A nanobody against a Clostridium ArsR/SmtB family regulator

A phenylalanine near the start of a helix, with a histidine in the loop just before it and aliphatic side chains nearby, is the landmark of this site. It belongs to a metalloregulator of the ArsR/SmtB family of transcription factors from Clostridium, and the binder is a nanobody. Every structure here is computed, and every effect on binding is judged from those models rather than measured.

Target sequence: MKALSDETRVRILNLLMQSELCVGEMEYLLNINQSNASRHLSTLKNASLITYEKNAQWIFYSINKDILEKHPFIRILIDSELTKLDLYIKDREMLQEYKSSGKSCSDLKECN

Starting nanobody: EVQLVESGGGLVQAGGSLRLSCVASGITISNSLLAWYRQPPGNERDWVATITSDGILYADSVKGRFTVSRDNAKNTLYLQMNSLEPEDTATYYCWDLWENIWGQGTLVTVSS

This is the structural model for those sequences.
């Protein structure tokens, strides 16, 4: 399986280009379980495409802007893959609605 | 144990052609995201081209002159460089995104 051709990893990158998110938020927004999300995040971190930060009890993931500047084709490739997925518009709309709701990682933990 | 080895560099007159090779070991190139970069003397590495699932992305400076291909049986990525110009003088590198591994590079010198 090609790394950036994996639908779930491209969807994760799409969301993280818009906002920092914890794993629970990605599970919610993408309707995937924790182990699935964690595997993809591990792969993306190993490739240095994302970074993370601890804030209180939560780990927040974000896009690694330095790597996108050093390897400009990555942004082009992500944008190209996203235009082929019907879901990318829906994923961004779900993210916007979620951000408007005022919910946070602590609100979602009870749904795990 | 993952290694990338570039070859095919040399001295060529402007307007000439060269074909570079990147032989991979420890990975299968059909499952990898490989890219060509170049580093002109005294400058930073610049992206040249990447093969994707849908085709090949090229930097604007090389479009129409350079062509990427691969031979899965030989586990080798190629860069065909035509209509070479002195500005193409650089050390050319192969890079694997997921392993974050570079080859040692092959020098291309284009004389006027």
């Amino acid at each position: 399986m090609k790394a950036l051709s994996d639908e779930t990893r491209v969807r994760i990158l799409n969301l993280l280009m818009q906002s920092e998110l914890c794993v629970g938020e990605m599970e919610y927004l993408l309707n995937i379980n924790q182990s699935n999300a964690s595997r993809h995040l591990s792969t993306l971190k190993n490739a240095s495409l994302i970074t993370y930060e601890k804030n209180a009890q939560w780990i927040f993931y974000s896009i690694n802007k330095d790597i996108l500047e050093k390897h400009p084709f990555i942004r082009i490739l992500i944008d190209s893959e996203l235009t082929k997925l019907d879901l990318y518009i829906k994923d961004r709309e779900m993210l916007q609605e979620y951000k408007s709701s005022g919910k946070s990682c602590s609100d979602l933990k009870e749904c795990n | 144990e993952v290694q990338l080895v570039e070859s095919g560099g040399g001295l060529v007159q402007a307007g000439g052609s060269l074909r570079l090779s990147c032989v991979a070991s420890g990975i299968t190139i059909s499952n990898s995201l490989l890219a060509w970069y170049r580093q002109p003397p005294g400058n930073e590495r610049d992206w040249v081209a990447t093969i994707t699932s849908d085709g090949i992305l090229y930097a604007d400076s090389v479009k129409g002159r350079f062509t990427v291909s691969r031979d899965n049986a030989k586990n080798t990525l190629y860069l065909q460089m035509n209509s070479l110009e002195p500005e193409d003088t650089a050390t050319y590198y192969c890079w694997d995104l997921w392993e974050n591994i570079w080859g040692q590079g092959t020098l291309v010198t284009v004389s006027s």

Numbering runs sequentially along each chain and follows no antibody scheme. In the starting model, the binder's L33, A35, Y37, W47, T50 and W95 gather around that phenylalanine, the target's F73. The binder's CDR2 lies against the target's I76, L77 and K84, while W98 in CDR3 reaches a patch around L44 and L49. Each round alters the baseline, meaning the best design so far, and all changes are in the binder.

Round 1. L97R ranks lower than the starting design. In CDR3, L97 only grazes the target's L4, A47 and I74, and the arginine variant yields no reliable model of the complex. Those neighbors are all nonpolar, so a long, charged side chain probably finds nothing to compensate for the water it loses. The baseline keeps leucine.

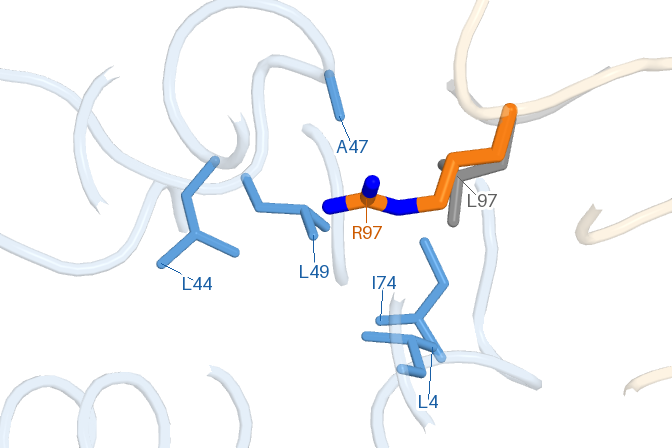
L97R laid onto the earlier pose near target L4, A47 and I74, with the old side chain gray, the new one orange and target residues blue. Dashes in these pictures mark polar contacts in a single prediction; only those that persist from model to model count as bonds in the text.

Round 2. With A35V+W98I, predicted binding is weaker. A35 in CDR1 rests on the target's F73, while W98 lies against L4, T43, L44, A47 and L49 and makes a backbone hydrogen bond to N46. The variant's placement is uncertain. Valine may crowd F73, or isoleucine may cover less of the patch than a flat ring does, but the two effects cannot be separated. Neither change is kept.

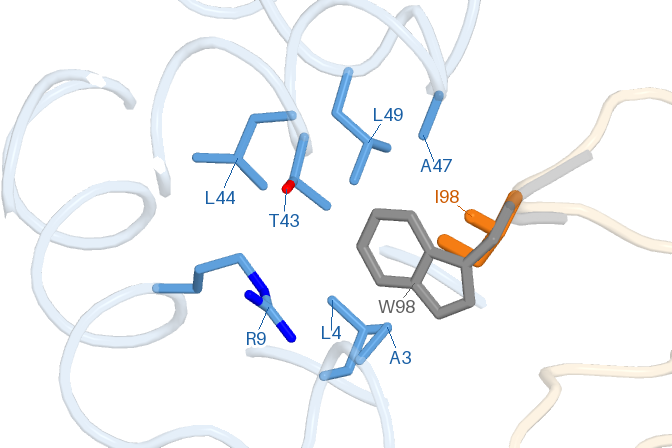
W98I laid onto the earlier pose among target L4, T43, L44, A47 and L49.

Round 3. S53G+D54K ranks about level with the baseline. Neither serine nor glycine at CDR2 position 53 holds a steady contact. D54 forms a salt bridge with the target's K84, whereas K54 leans on E7 and forms a salt bridge there. Reversing the charge apparently trades one ion pair for another, which suggests that the original pair is replaceable. The baseline stays as it is.

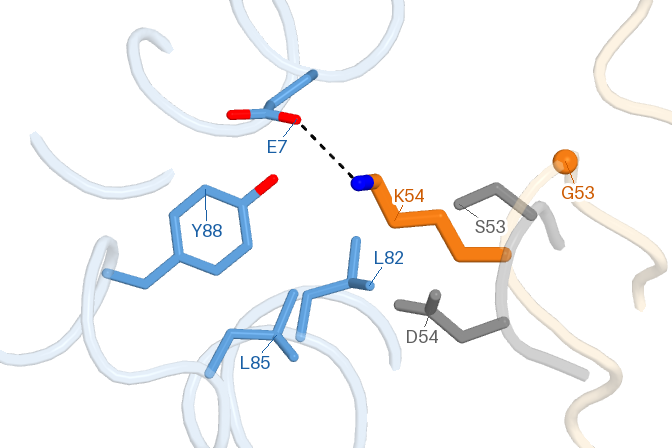
D54K and S53G near target E7, L82, L85 and Y88, with the old binder laid onto the new pose.

Round 4. T50M is predicted to bind worse. T50 in CDR2 is one of the side chains surrounding the target's F73, and with methionine there is no dependable pose. Although methionine often suits an aromatic partner, its length may be too much for a space that a compact threonine already fills. T50 remains.

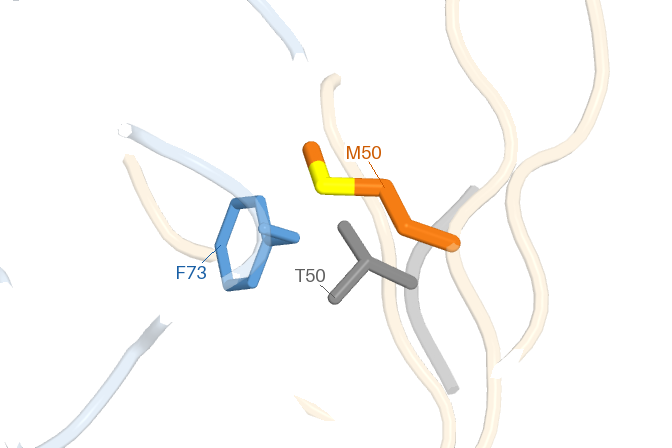
T50M beside target F73.

Round 5. The pair S30G+L97P ranks lower. S30 in CDR1 has no lasting contact with the target, and L97 only brushes L4, A47 and I74. The variant cannot be placed with confidence, and these sparse contacts do not explain why. Glycine loosens a backbone and proline restricts it, so either could disturb the shape of its loop. Both are dropped.

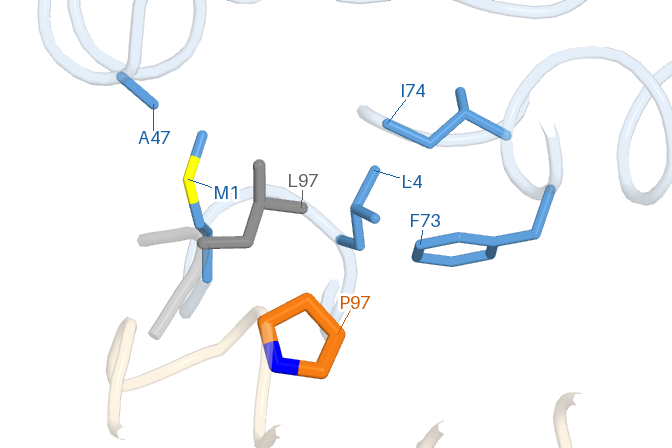
L97P near target L4, A47, F73 and I74.

Round 6. W98H gives weaker predicted binding. Tryptophan spreads across the largely nonpolar patch formed by the target's L4, T43, L44, A47 and L49, while the histidine variant has no trustworthy pose. Histidine is still aromatic, but it is smaller and much more polar, and probably a poor partner for leucines. Tryptophan stays in the baseline.

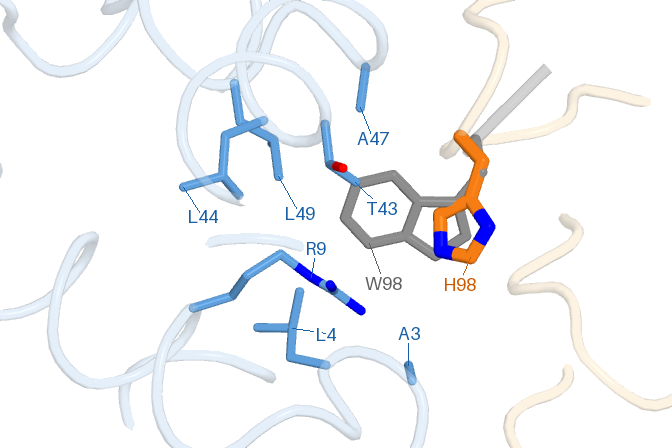
W98H among target L4, T43, L44, A47 and L49.

Round 7. T50Y ranks below the baseline. Threonine's contact with the target's F73 gives way to a complex that cannot be modelled reliably. Two rings can stack well only if there is room for both, and together with T50M this result points to a tight space. The change is set aside.

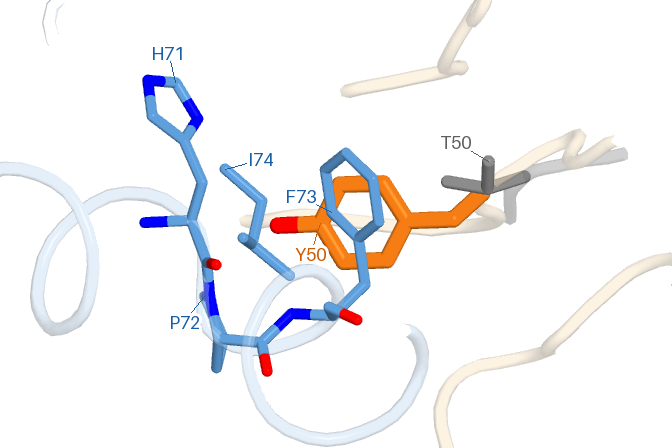
T50Y laid onto the earlier pose beside target H71, P72, F73 and I74.

Round 8. L57M leaves predicted binding essentially unchanged. L57 in CDR2 lies against the target's I76 and L77, and methionine keeps those contacts while also reaching F73. The position seems to accept either nonpolar chain, and the added contact brings no evident benefit. Leucine is retained.

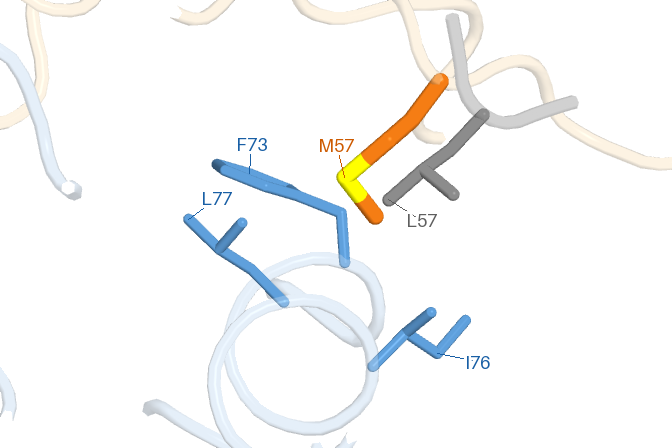
L57M against target F73, I76 and L77.

Round 9. For L33Q, the ranking is lower. L33 in CDR1 touches both F73 and L77 on the target, and the glutamine variant has no well-defined placement. Glutamine is of similar size but ends in an amide, whose hydrogen-bonding needs would probably go unmet between a phenyl ring and a leucine. The baseline keeps L33.

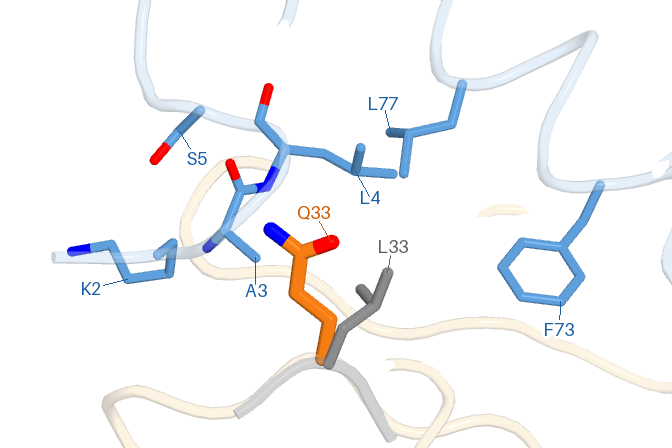
L33Q laid onto the earlier pose near target L4, F73 and L77.

Round 10. D54H is predicted to bind far better. In place of aspartate's salt bridge to the target's K84, histidine settles against L85 and Y88 and forms a hydrogen bond to Y88. An imidazole offers both a flat face and polar nitrogens, a combination that plausibly suits a leucine and a tyrosine better than a carboxylate does. Elsewhere, the binder's A35 draws back from F73. This design becomes the baseline, and in its model W98 sits differently, against the target's D6, R9, V10, L13, L44 and L49.

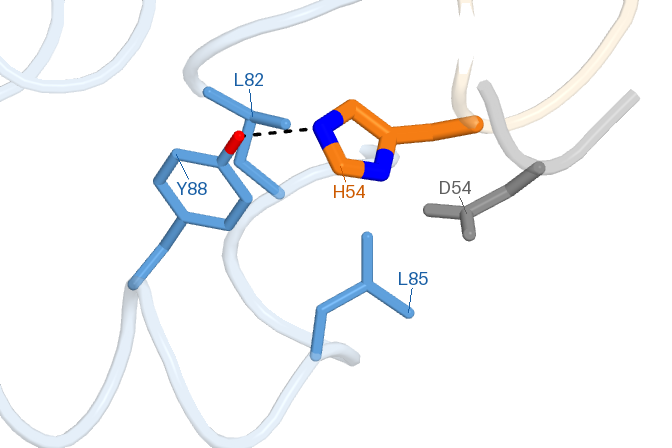
D54H near target L82, L85 and Y88, with the old binder laid onto the new pose.

Round 11. H54T ranks far lower than the new baseline. Histidine engages the target's L85 and Y88, whereas threonine leaves the pose unresolved. Threonine can form hydrogen bonds, but it lacks the ring and probably the reach to meet Y88 in the same way, and it has no charge for the ion pairs that aspartate and lysine made. H54 stays.

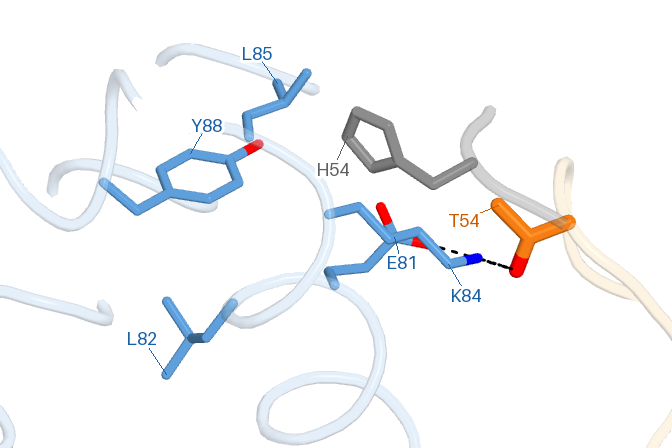
H54T near target K84, L85 and Y88.

Round 12. Predicted binding is much weaker with T50E. Threonine lies against the target's F73, and the glutamate variant produces no credible pose. Like methionine and tyrosine, glutamate is larger than threonine, and it would also bring a charge into a nonpolar contact. Crowding could account for all of these results, so the baseline keeps T50.

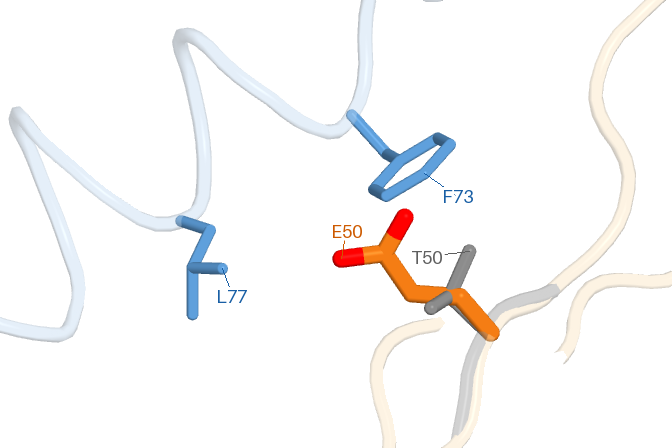
T50E laid onto the earlier pose beside target F73 and L77.

Round 13. T52Y+W98K falls far down the ranking. T52 in CDR2 touches the target's L77, while W98 hydrogen bonds to D6 and covers the patch that includes V10, L13, L44 and L49. The variant's position on the target is uncertain. Lysine would bring a charge near those nonpolar residues and R9, and tyrosine adds considerable bulk, so either could be responsible. Neither is carried forward.

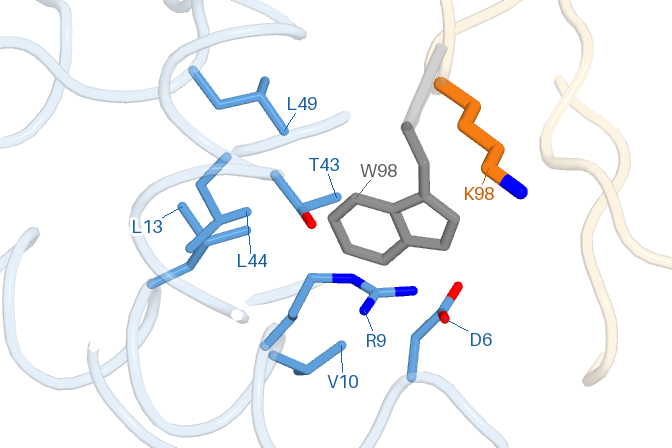
W98K among target D6, R9, V10, L13, L44 and L49.

Round 14. L97F is predicted to bind far worse. L97 now rests on the target's L49, and phenylalanine extends that contact to L13, F73 and I74. Over in CDR2, however, the binder's H54 loses both its hydrogen bond and its packing with Y88. The larger ring may shift the whole nanobody, so that a local gain costs a more valuable contact elsewhere. Leucine remains.

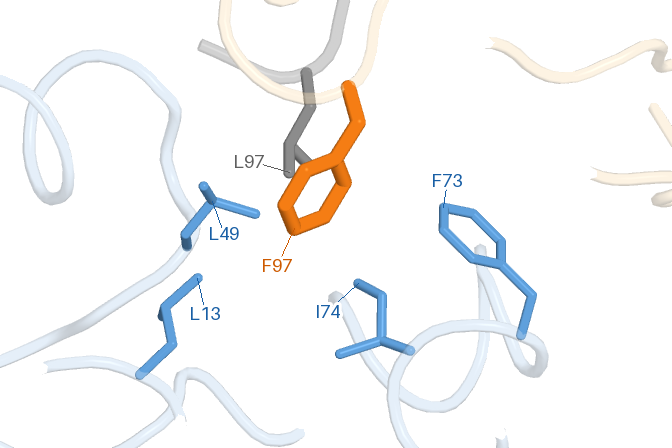
L97F among target L13, L49, F73 and I74.

Round 15. A35D ranks much lower. Alanine only skims the target's F73 in this baseline, yet the aspartate variant cannot be placed reliably. A light contact need not mean free space: a larger, charged side chain would probably be shut in among the residues surrounding F73. The loss with A35V+W98I is compatible with limited room, though it does not establish it. A35 is kept.

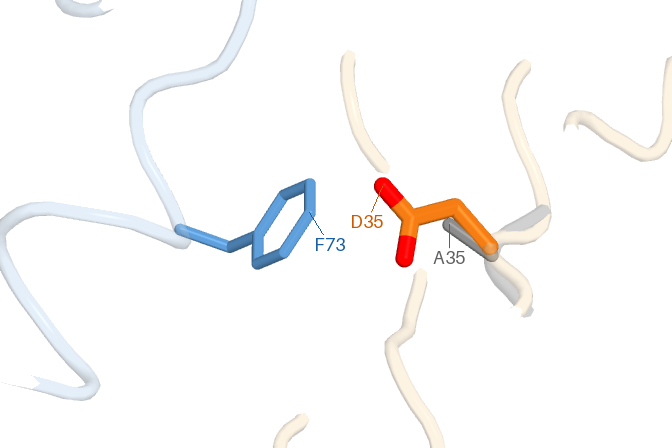
A35D laid onto the earlier pose beside target F73.

Round 16. With W95L, predicted binding is far weaker. W95 in CDR3 presses against the target's H71 and F73, and the leucine variant has no settled pose. Leucine preserves nonpolar character but lacks a broad aromatic face, which this pair of target rings seems to favor. The baseline is unchanged.

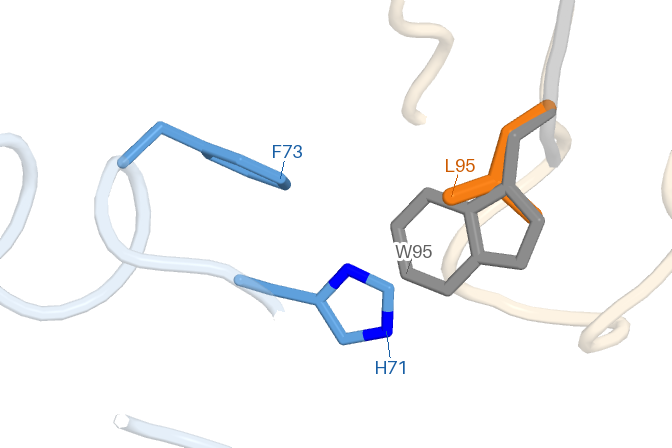
W95L laid onto the earlier pose beside target H71 and F73.

Round 17. N31D makes little difference to the ranking. N31 in CDR1 lies against the target's K2, whereas aspartate makes only glancing contact with D6 and R9. No salt bridge appears despite the basic residues nearby, suggesting that this side chain contributes little in either form. Asparagine stays.

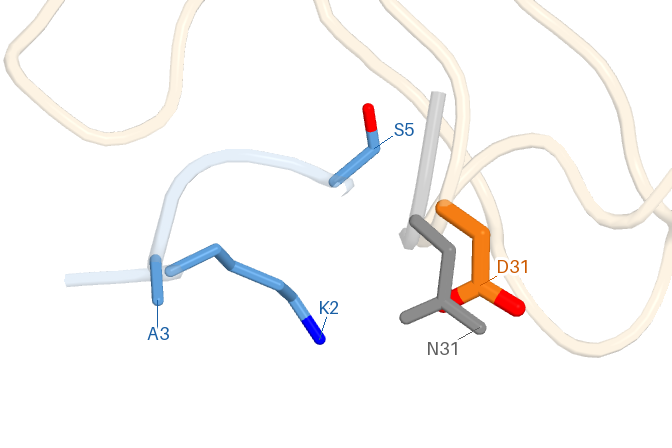
N31D near target K2, A3 and S5.

Round 18. W98F ranks higher. Phenylalanine gives up tryptophan's hydrogen bond to the target's D6 but still lies against D6, R9, V10, L13, L44 and L49, and the binder's N31 gains a contact with A3. The hydrogen bond appears dispensable, and a compact, wholly nonpolar ring may fit the patch more comfortably. That reading also agrees with the loss seen for the polar ring of histidine. F98 joins H54 in the baseline.

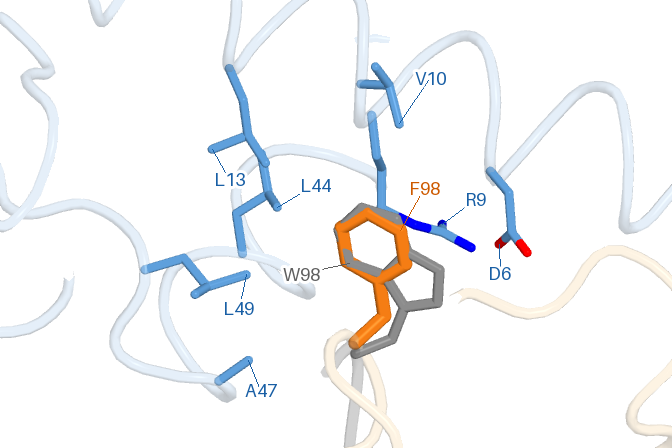
W98F among target D6, R9, V10, L13, L44 and L49.

Round 19. G55I+W95Y is predicted to bind better. G55 in CDR2 has no steady contact, while isoleucine reaches the target's L77, E81 and L85. Y95 gives up tryptophan's contact with F73 but stays against H71 and adds a hydrogen bond to it. Elsewhere, the binder's Y37 packs against F73 and the backbone of N31 hydrogen bonds to S5 and D6, while the binder's N31, H54 and L57 lose their packing with A3, L85 and I76, respectively. Isoleucine plausibly covers unused nonpolar surface, and tyrosine keeps the ring that leucine lacked, but neither can be credited alone. Both changes are kept.

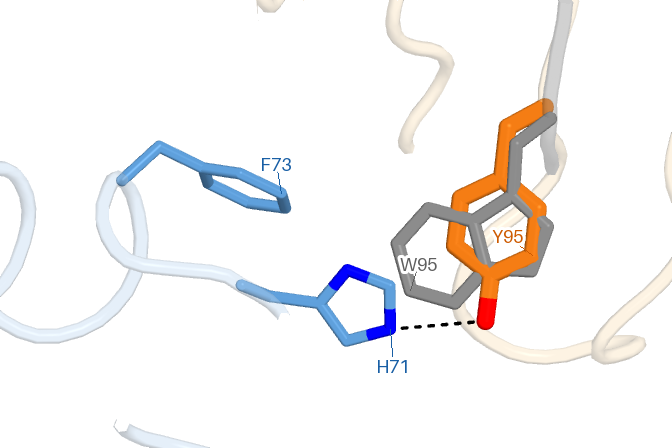
W95Y beside target H71 and F73.

The best design overall carries D54H+G55I+W95Y+W98F. It ranks far higher than the starting nanobody, and its interface is predicted with confidence.

Final nanobody: EVQLVESGGGLVQAGGSLRLSCVASGITISNSLLAWYRQPPGNERDWVATITSHIILYADSVKGRFTVSRDNAKNTLYLQMNSLEPEDTATYYCYDLFENIWGQGTLVTVSS

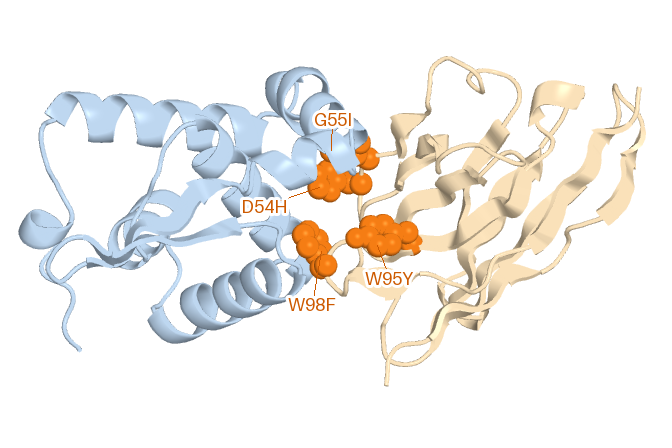
The whole final complex, with the target pale blue, the binder pale orange and the side chains that differ from the start shown as orange spheres.

The predictions favor a binder that encloses the target's F73 without crowding it. The binder's L33, Y37, W47, T50 and L97 provide that enclosure, with a nonpolar chain preferred at 33, a compact one at 50 and a small, uncharged neighbor at 35. Beside it, the target's H71 is well served by an aromatic residue at 95, and receives hydrogen bonds from both Y95 and Y37.

On one flank, the models favor histidine at binder position 54 for packing and hydrogen bonding with the target's Y88. Nonpolar chains at 55 and 57 cover L77 and E81, although the benefit of I55 is seen only together with Y95. On the other flank, the patch around the target's L13, L44 and L49 prefers a nonpolar ring at 98, with phenylalanine the best of those tried, and leucine next to it at 97. The binder's N31 and S53 add hydrogen bonds around the target's S5 and D6.

The changes to avoid, by these predictions, are charged or strongly polar side chains at 33, 35, 50, 97 and 98, extra bulk at 50 or 97, and loss of the ring at 54 or 95. Added contacts deserve particular caution when they come at the expense of the hold on the target's Y88.